A binder that settles against a helical protein surface has to satisfy greasy and charged side chains lying only a turn apart, covering the former without stranding the latter away from water. The site considered here, on the transcription-repair coupling factor from Chitinophagaceae, poses this problem with a mostly helical face adjoined by strands. All structures and outcomes below are computed rather than measured, with effects on binding judged from predicted complexes.

Target sequence: MELKNSFVHHVYFWLKNPESKEDLQKLVEGLQVLSVVKEIKAFHIGKPAPTNREVIDSSYAVSWLNVFETEEDERIYQSHPLHLKFIADYSMLWQKVIVYDSLQF

Starting binder, 76 residues: GNLSEDELEEIAAEVVLEVAKEEGYSEDEARKIAALFFIYRKEKGLDLEEALERVENLDIEEDTEEAEEFLKKHSV

Co-folded model of the target and the binder:
């Protein structure tokens, strides 16, 4: 079934301390709190799957997938108090992020 | 107390946004002001009262540059 009228916001996080299970758990817990933002229509918090092909980049720690109805809803998410608090409380955990924003064709 | 530090911080951030709107700041400006509140809390180590007082006395043009960098760097 196709997602219709959607803006997909997909974030990959790399931890400063990739071997720290504590830091990983903290980031996941922070995302679980962040996931209650009402503009998020659907989300997925994931880890690298156990797949191994040349085209797979499994070097990230956490995948944060969000579906918004509109680009405006994603802007509301970016300025939401819970999002600002998430950045403040957890941004010292990651070394790198990559964001893919996409619209439905 | 009756509320956790996290709960008090969330309430404080909502108040910052509402007061900024009442004072006539745009939504973008209010967002930057709320970001500065969190920067003061986490990066400057201010307690809730100190952070709120600093937000009330901020110079929008000077201080919002720091918020703008913070928000751009962490737009997750």
């Amino acid at each position: 079934m196709e997602l219709k009228n959607s803006f997909v916001h997909h974030v990959y996080f790399w931890l400063k301390n990739p071997e720290s299970k504590e830091d990983l758990q903290k980031l996941v817990e922070g995302l679980q709190v962040l996931s209650v933002v009402k503009e998020i229509k659907a989300f997925h918090i994931g880890k690298p799957a156990p797949t191994n092909r040349e085209v797979i980049d499994s070097s990230y720690a956490v995948s944060w997938l969000n579906v918004f109805e509109t680009e405006e809803d994603e802007r509301i998410y970016q300025s939401h108090p819970l999002h600002l608090k998430f950045i403040a409380d957890y941004s010292m955990l990651w070394q790198k992020v990559i964001v893919y924003d996409s619209l439905q064709f | 107390g009756n509320l956790s530090e996290d709960e008090l911080e969330e309430i404080a951030a909502e108040v910052v946004l509402e007061v900024a709107k009442e004072e006539g700041y745009s939504e973008d400006e209010a967002r930057k002001i709320a970001a500065l509140f969190f920067i003061y809390r986490k990066e400057k180590g201010l307690d809730l009262e100190e952070a709120l007082e600093r937000v009330e006395n901020l110079d929008i043009e000077e201080d919002t540059e720091e918020a703008e960098e913070f928000l751009k760097k962490h737009s997750v």

Each trial makes one swap in the binder and is compared with the current lead, initially the starting design.

## Trial 1: Thr64

For this binder, threonine 64 to alanine is predicted to be binding-neutral. Neither side chain, in the fourth helix, makes steady contact with the target, so the interface has little to lose. The swap is not kept.

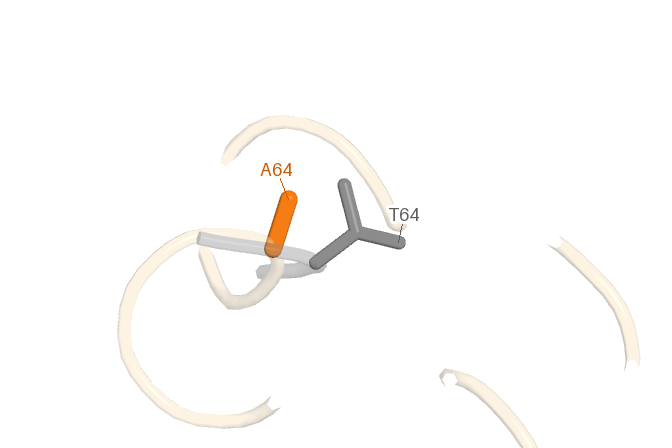
Threonine 64 to alanine, with the old side chain gray and the new one orange; target residues, blue in these close-ups, are too distant to appear. Throughout, dashed lines are the polar contacts of just the one model drawn; the discussion ignores those that don't recur across predictions.

## Trial 2: Ala13

Set against the current lead, the alanine 13 to serine variant is inferior in predicted binding. Ala13, in the first helix, grazes the target's Pro81, whereas the variant cannot be placed reliably. A hydroxyl may be unwelcome beside the nonpolar ring, and serine also favors helices less.

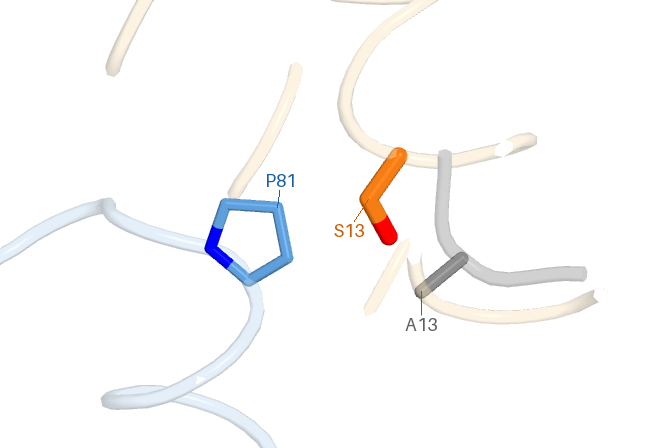
Alanine 13 to serine, beside the target's Pro81.

## Trial 3: Leu17

With leucine 17 to valine, modelled binding holds steady. Both residues rest on the target's Pro81 from the first helix. Elsewhere, binder His74 leaves target Trp94 and binder Val76 loses its backbone hydrogen bond to target Tyr77, without evident cost. The current lead stands.

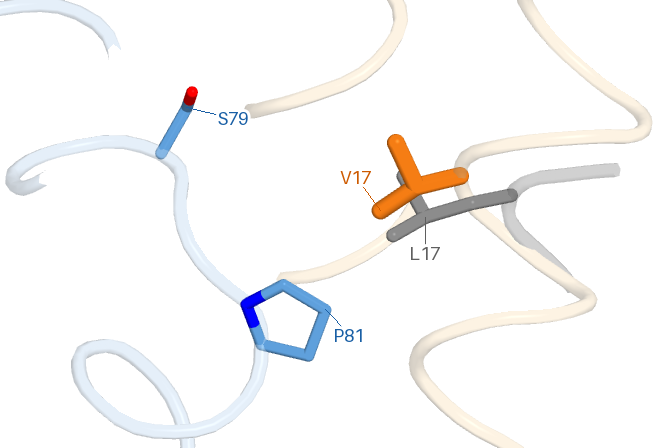
Leucine 17 to valine, with the target's Ser79 and Pro81.

## Trial 4: Glu9

Swapping glutamate 9 to glutamine is predicted to hinder binding. Glu9, in the first helix, forms a salt bridge with the target's Lys85 but also lies near the like-charged Asp89. The amide would remove both attraction and repulsion, and the variant has no dependable modelled position, leaving the cause uncertain.

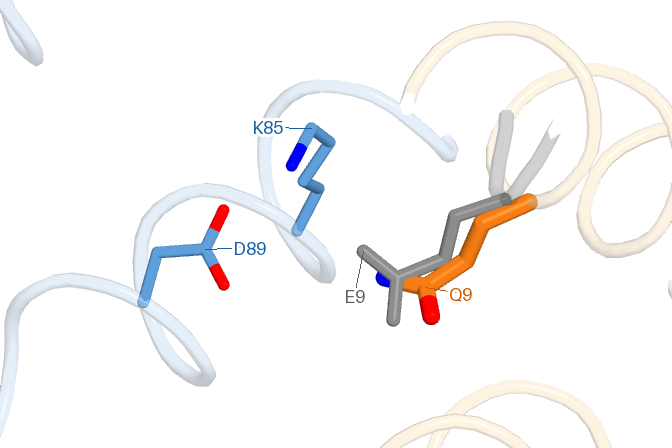
Glutamate 9 to glutamine, with the target's Lys85 and Asp89.

## Trial 5: Phe38

The phenylalanine 38 to alanine variant falls below the current lead in computed binding. From the second helix, Phe38 covers the target's Leu84, Lys85 and Ala88. No convincing complex emerges with alanine, plausibly because a methyl group cannot fill the space left by the ring.

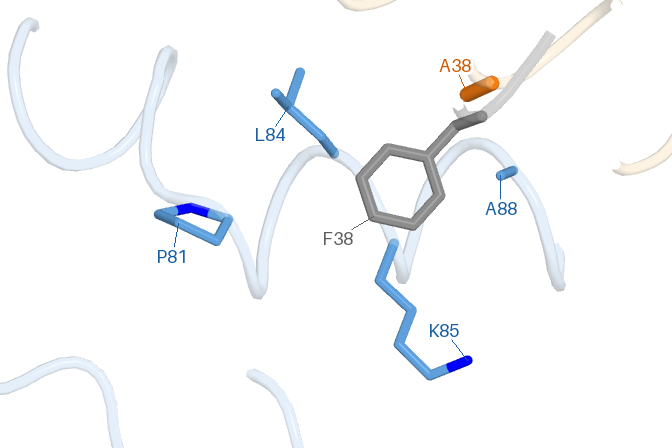
Phenylalanine 38 to alanine, with the target's Pro81, Leu84, Lys85 and Ala88.

## Trial 6: Glu9

With glutamate 9 to aspartate, modelled binding drops. Aspartate keeps the charge that pairs with the target's Lys85 but holds it one carbon closer to the backbone, and the binder's placement becomes uncertain. Negative charge alone is evidently not enough to reproduce glutamate's behavior.

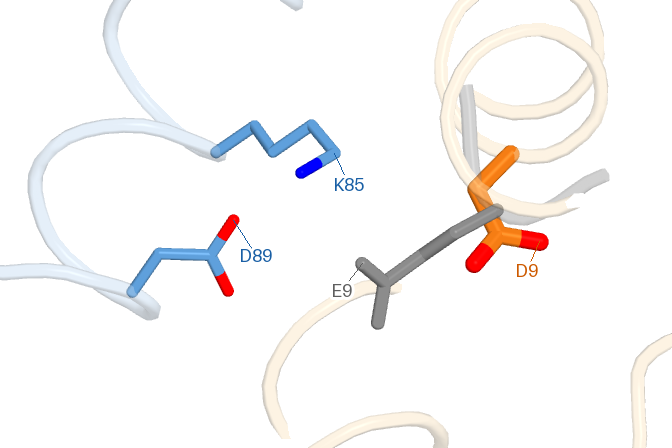
Glutamate 9 to aspartate, with the target's Lys85 and Asp89.

## Trial 7: Lys42

Changing lysine 42 to isoleucine is expected to hinder binding. Lys42, in the second helix, only brushes the target's Ala88 and Asp89, yet the variant lacks a reliable docked arrangement. A rigid, branched hydrocarbon may fit poorly beside the aspartate, though such light contacts establish little.

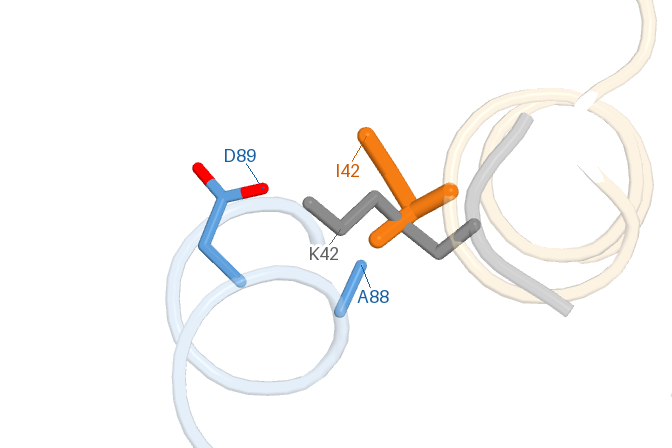
Lysine 42 to isoleucine, laid onto the earlier design's pose, with the target's Ala88 and Asp89.

## Trial 8: Phe38

Compared with the current lead, phenylalanine 38 to valine gives inferior predicted binding. As with alanine, no trustworthy complex results. Valine is hydrophobic but short, which suggests that covering the target's Leu84, Lys85 and Ala88 takes the reach and breadth of a larger group.

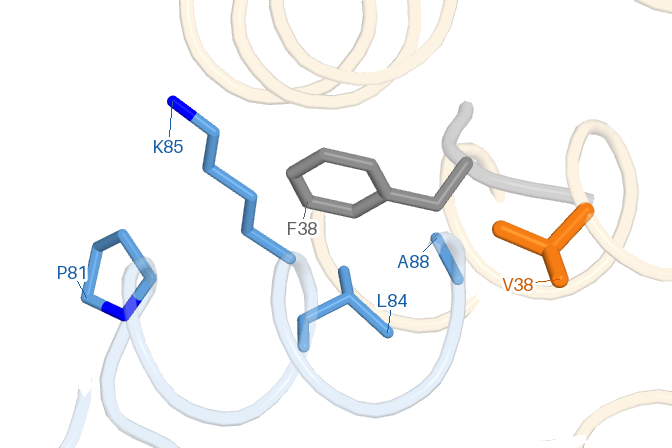
Phenylalanine 38 to valine, with the target's Pro81, Leu84, Lys85 and Ala88.

## Trial 9: Phe70

With phenylalanine 70 to isoleucine, computed binding falls. Phe70 lies against the target's Ile87 and Ala88 from the fourth helix, while the variant finds no well-defined position. Isoleucine preserves the greasy character, so the ring's size or flat shape probably matters. The starting design remains the current lead.

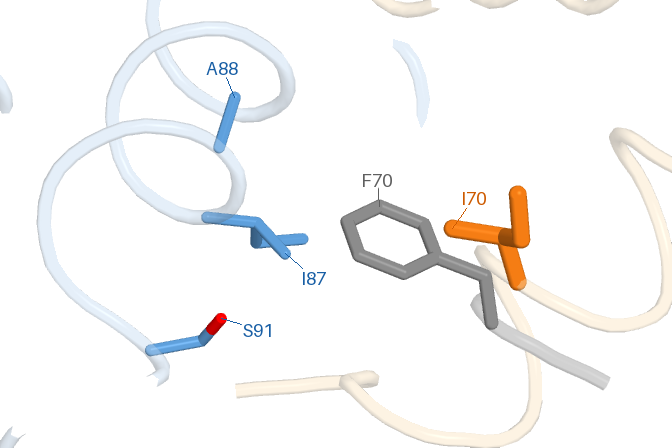
Phenylalanine 70 to isoleucine, with the target's Ile87, Ala88 and Ser91.

## Trial 10: Glu10

Swapping glutamate 10 to valine is predicted to help binding greatly. Both side chains, in the first helix, press against the target's Leu82. The partner is unchanged, so the gain likely comes from better-matched chemistry: a carboxylate is costly to shield from water beside leucine, whereas valine benefits from burial. This variant becomes the current lead.

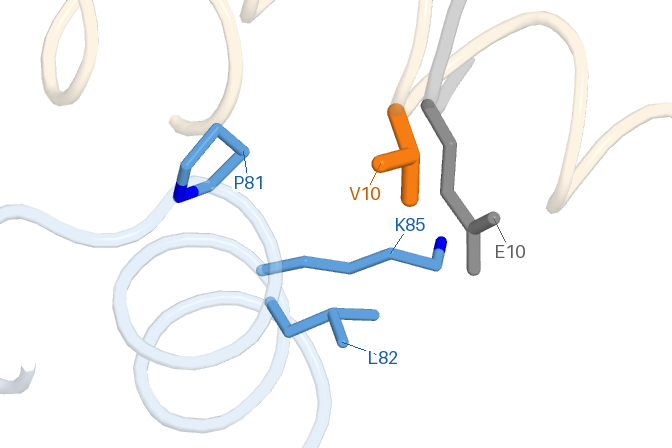
Glutamate 10 to valine, with the target's Pro81, Leu82 and Lys85.

## Trial 11: Glu43

Set against the current lead, the glutamate 43 to histidine variant is superior in predicted binding. Glu43, in the second helix, has no lasting target contact, but histidine hydrogen-bonds to the backbone of the target's Ala88. Binder Arg31 also gains target Leu84, while binder Phe38 and His74 lose target Ala88 and Ile87, respectively. The new bond plausibly contributes, since imidazole can donate a hydrogen bond as a carboxylate cannot. His43 is carried forward with Val10.

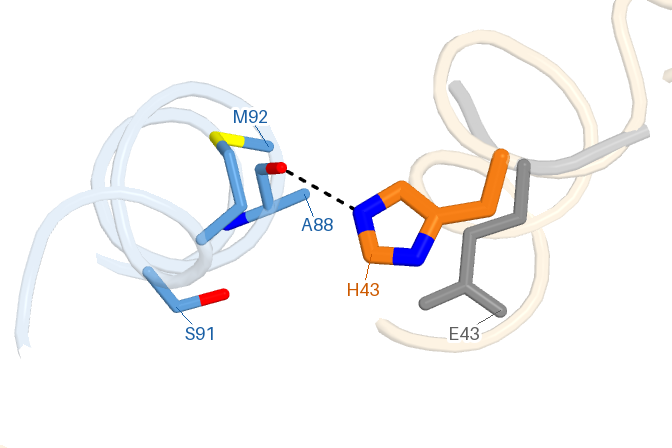
Glutamate 43 to histidine, with the target's Ala88, Ser91 and Met92.

## Trial 12: Ser75

With serine 75 to glycine, modelled binding drops sharply. In the binder's terminal loop, serine lightly touches the target's Gln78, His83 and Ile87; glycine instead skims His9, Gln78 and Val99. Binder Glu27 gains a salt bridge to target Arg75 and binder His74 regains target Ile87, while binder Arg31 loses target Leu84. These shifts hardly explain so large a loss. Glycine may loosen the tail that positions the binder's Val76 against the target's strands.

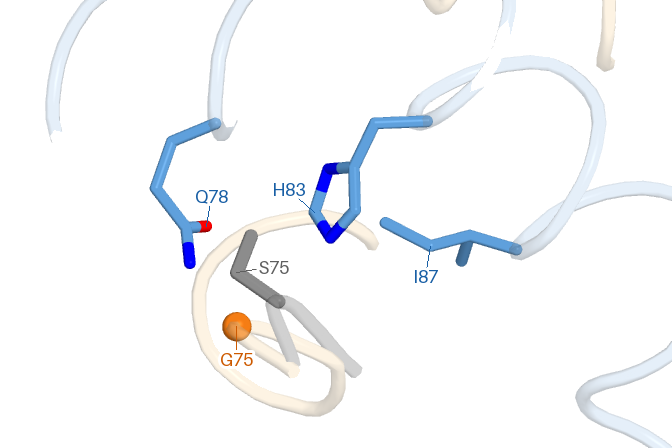
Serine 75 to glycine, with the target's Gln78, His83 and Ile87.

## Trial 13: Arg31

Changing arginine 31 to asparagine is predicted to hinder binding. In the current lead, this second-helix arginine hydrogen-bonds to both the backbone and side chain of the target's Gln78, and lies against Ser79 and Leu84. Asparagine retains only Ser79, presumably being too short for the rest. Renewed contact between binder His74 and target Ile87 does not compensate.

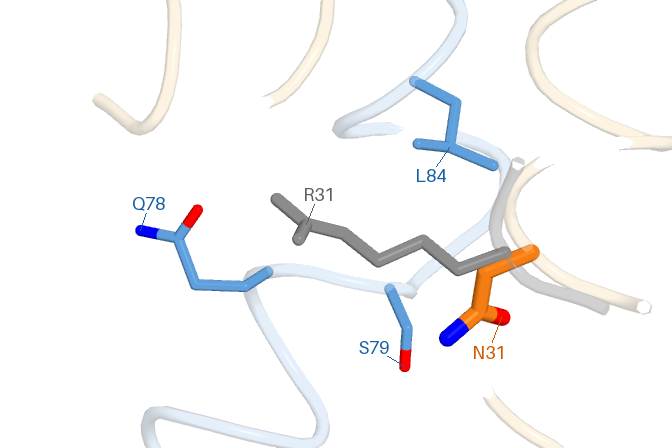
Arginine 31 to asparagine, with the target's Gln78, Ser79 and Leu84.

## Trial 14: Leu17

The leucine 17 to glutamine variant is indistinguishable from the current lead in computed binding. Packing on the target's Pro81 gives way to a hydrogen bond with the backbone of its Ser79, apparently an even exchange. Leucine stays.

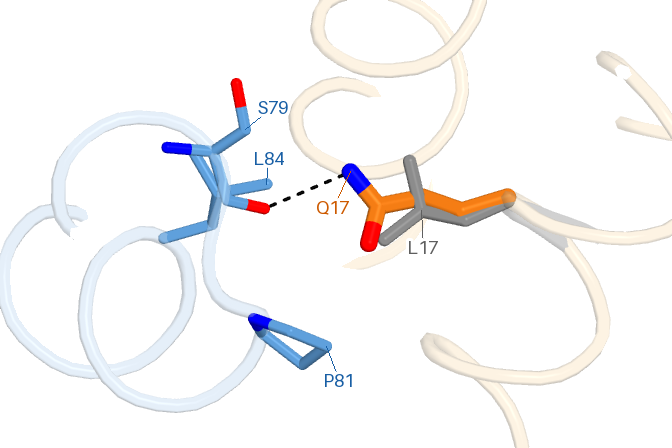
Leucine 17 to glutamine, with the target's Ser79, Pro81 and Leu84.

## Trial 15: Glu9

With glutamate 9 to serine, predicted binding holds steady. Serine scarcely reaches the target's Lys85, giving up the salt bridge along with the repulsion from Asp89, while binder Ala13 settles onto target Pro81. The bridge is therefore dispensable here. The contacts do not explain why glutamine and aspartate fare worse, although both are tested before Val10 and His43 are present. Glu9 is retained.

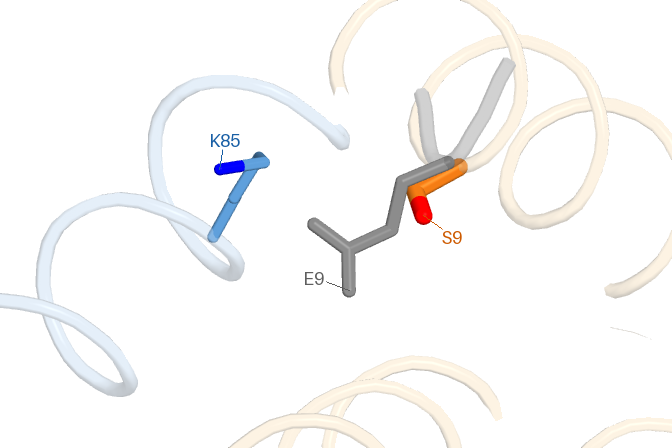
Glutamate 9 to serine, with the target's Lys85.

## Trial 16: Lys42

For this binder, lysine 42 to alanine is modelled as binding-neutral. Lys42 now lies along the target's Ala88, Asp89 and Met92, and alanine keeps only Ala88. Isoleucine's earlier penalty may thus reflect its shape, or the different lead, more than the missing charge. The swap is not adopted.

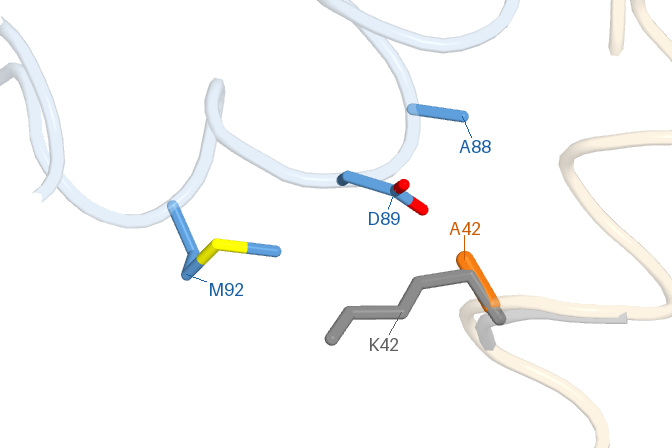
Lysine 42 to alanine, with the target's Ala88, Asp89 and Met92.

## Trial 17: Val15

The valine 15 to tyrosine variant matches the current lead in predicted binding. Neither first-helix residue engages the target consistently. A new backbone hydrogen bond from binder Val76 to target His83 brings no discernible benefit, and valine remains.

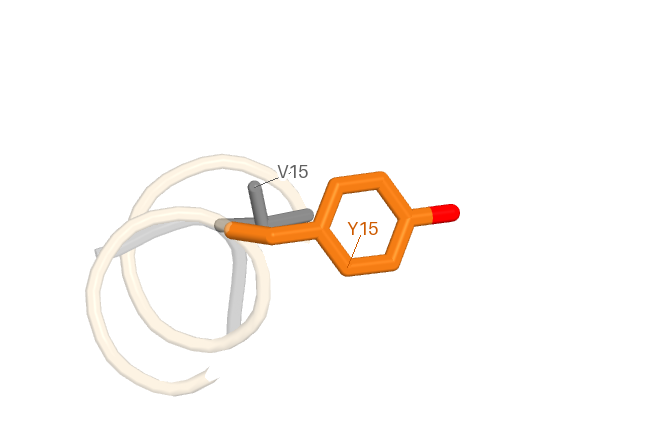
Valine 15 to tyrosine, with no target residue near enough to be drawn.

## Trial 18: Arg31

With arginine 31 to leucine, computed binding declines. Leucine preserves the packing on the target's Ser79 and Leu84 but cannot hydrogen-bond to Gln78. Binder Phe38 and His74 recover target Ala88 and Ile87, respectively, without offsetting the loss. Both replacements for arginine forfeit the Gln78 bonds, suggesting that these are its important contribution.

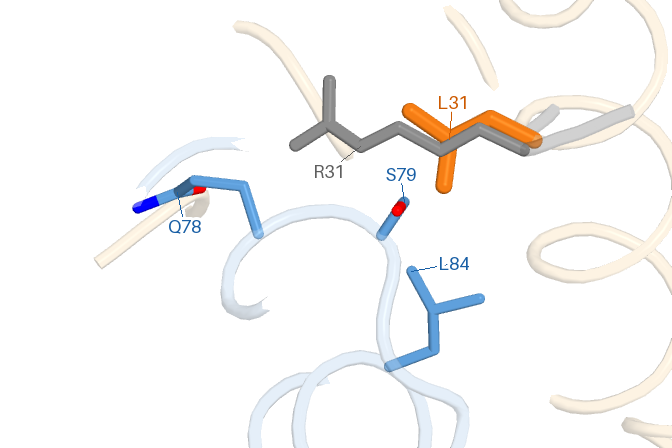
Arginine 31 to leucine, with the target's Gln78, Ser79 and Leu84.

## The resulting design

The best design comes from trial 11 and combines glutamate 10 to valine with glutamate 43 to histidine. Its predicted binding is far better than that of the start, and its interface is modelled with confidence.

Final binder: GNLSEDELEVIAAEVVLEVAKEEGYSEDEARKIAALFFIYRKHKGLDLEEALERVENLDIEEDTEEAEEFLKKHSV

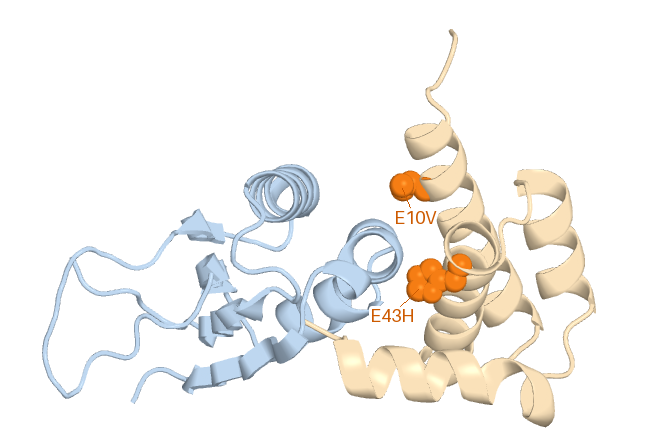
The whole final complex, with the target pale blue, the binder pale orange and the side chains that differ from the start as orange spheres.

## What the target asks of a binder

The predictions favor nonpolar cover for the target's helical face: valine at binder position 10 against Leu82, and phenylalanines at 38, over Pro81, Leu84 and Lys85, and at 70, over Ile87, Ala88 and Ser91. They also favor hydrogen bonds on either side, from binder Arg31 to target Gln78 and from binder His43 to the backbone of target Ala88.

Other modelled contacts are never tested directly. Binder Asp6 pairs with target Lys85, binder His74 meets target Trp94, and binder Val76 nestles among the target's Val11, Phe13, Phe86, Trp94 and Val97.

Binder positions 15, 17 and 64 tolerate the swaps tried, while 9 and 42 accept serine and alanine, respectively, in the later lead. The predictions disfavor glutamate at 10, smaller aliphatic residues at 38 or 70, loss of the hydrogen bonds at 31 and, especially, glycine at 75. At least in the starting design, they also count against serine at 13, glutamine or aspartate at 9, and isoleucine at 42.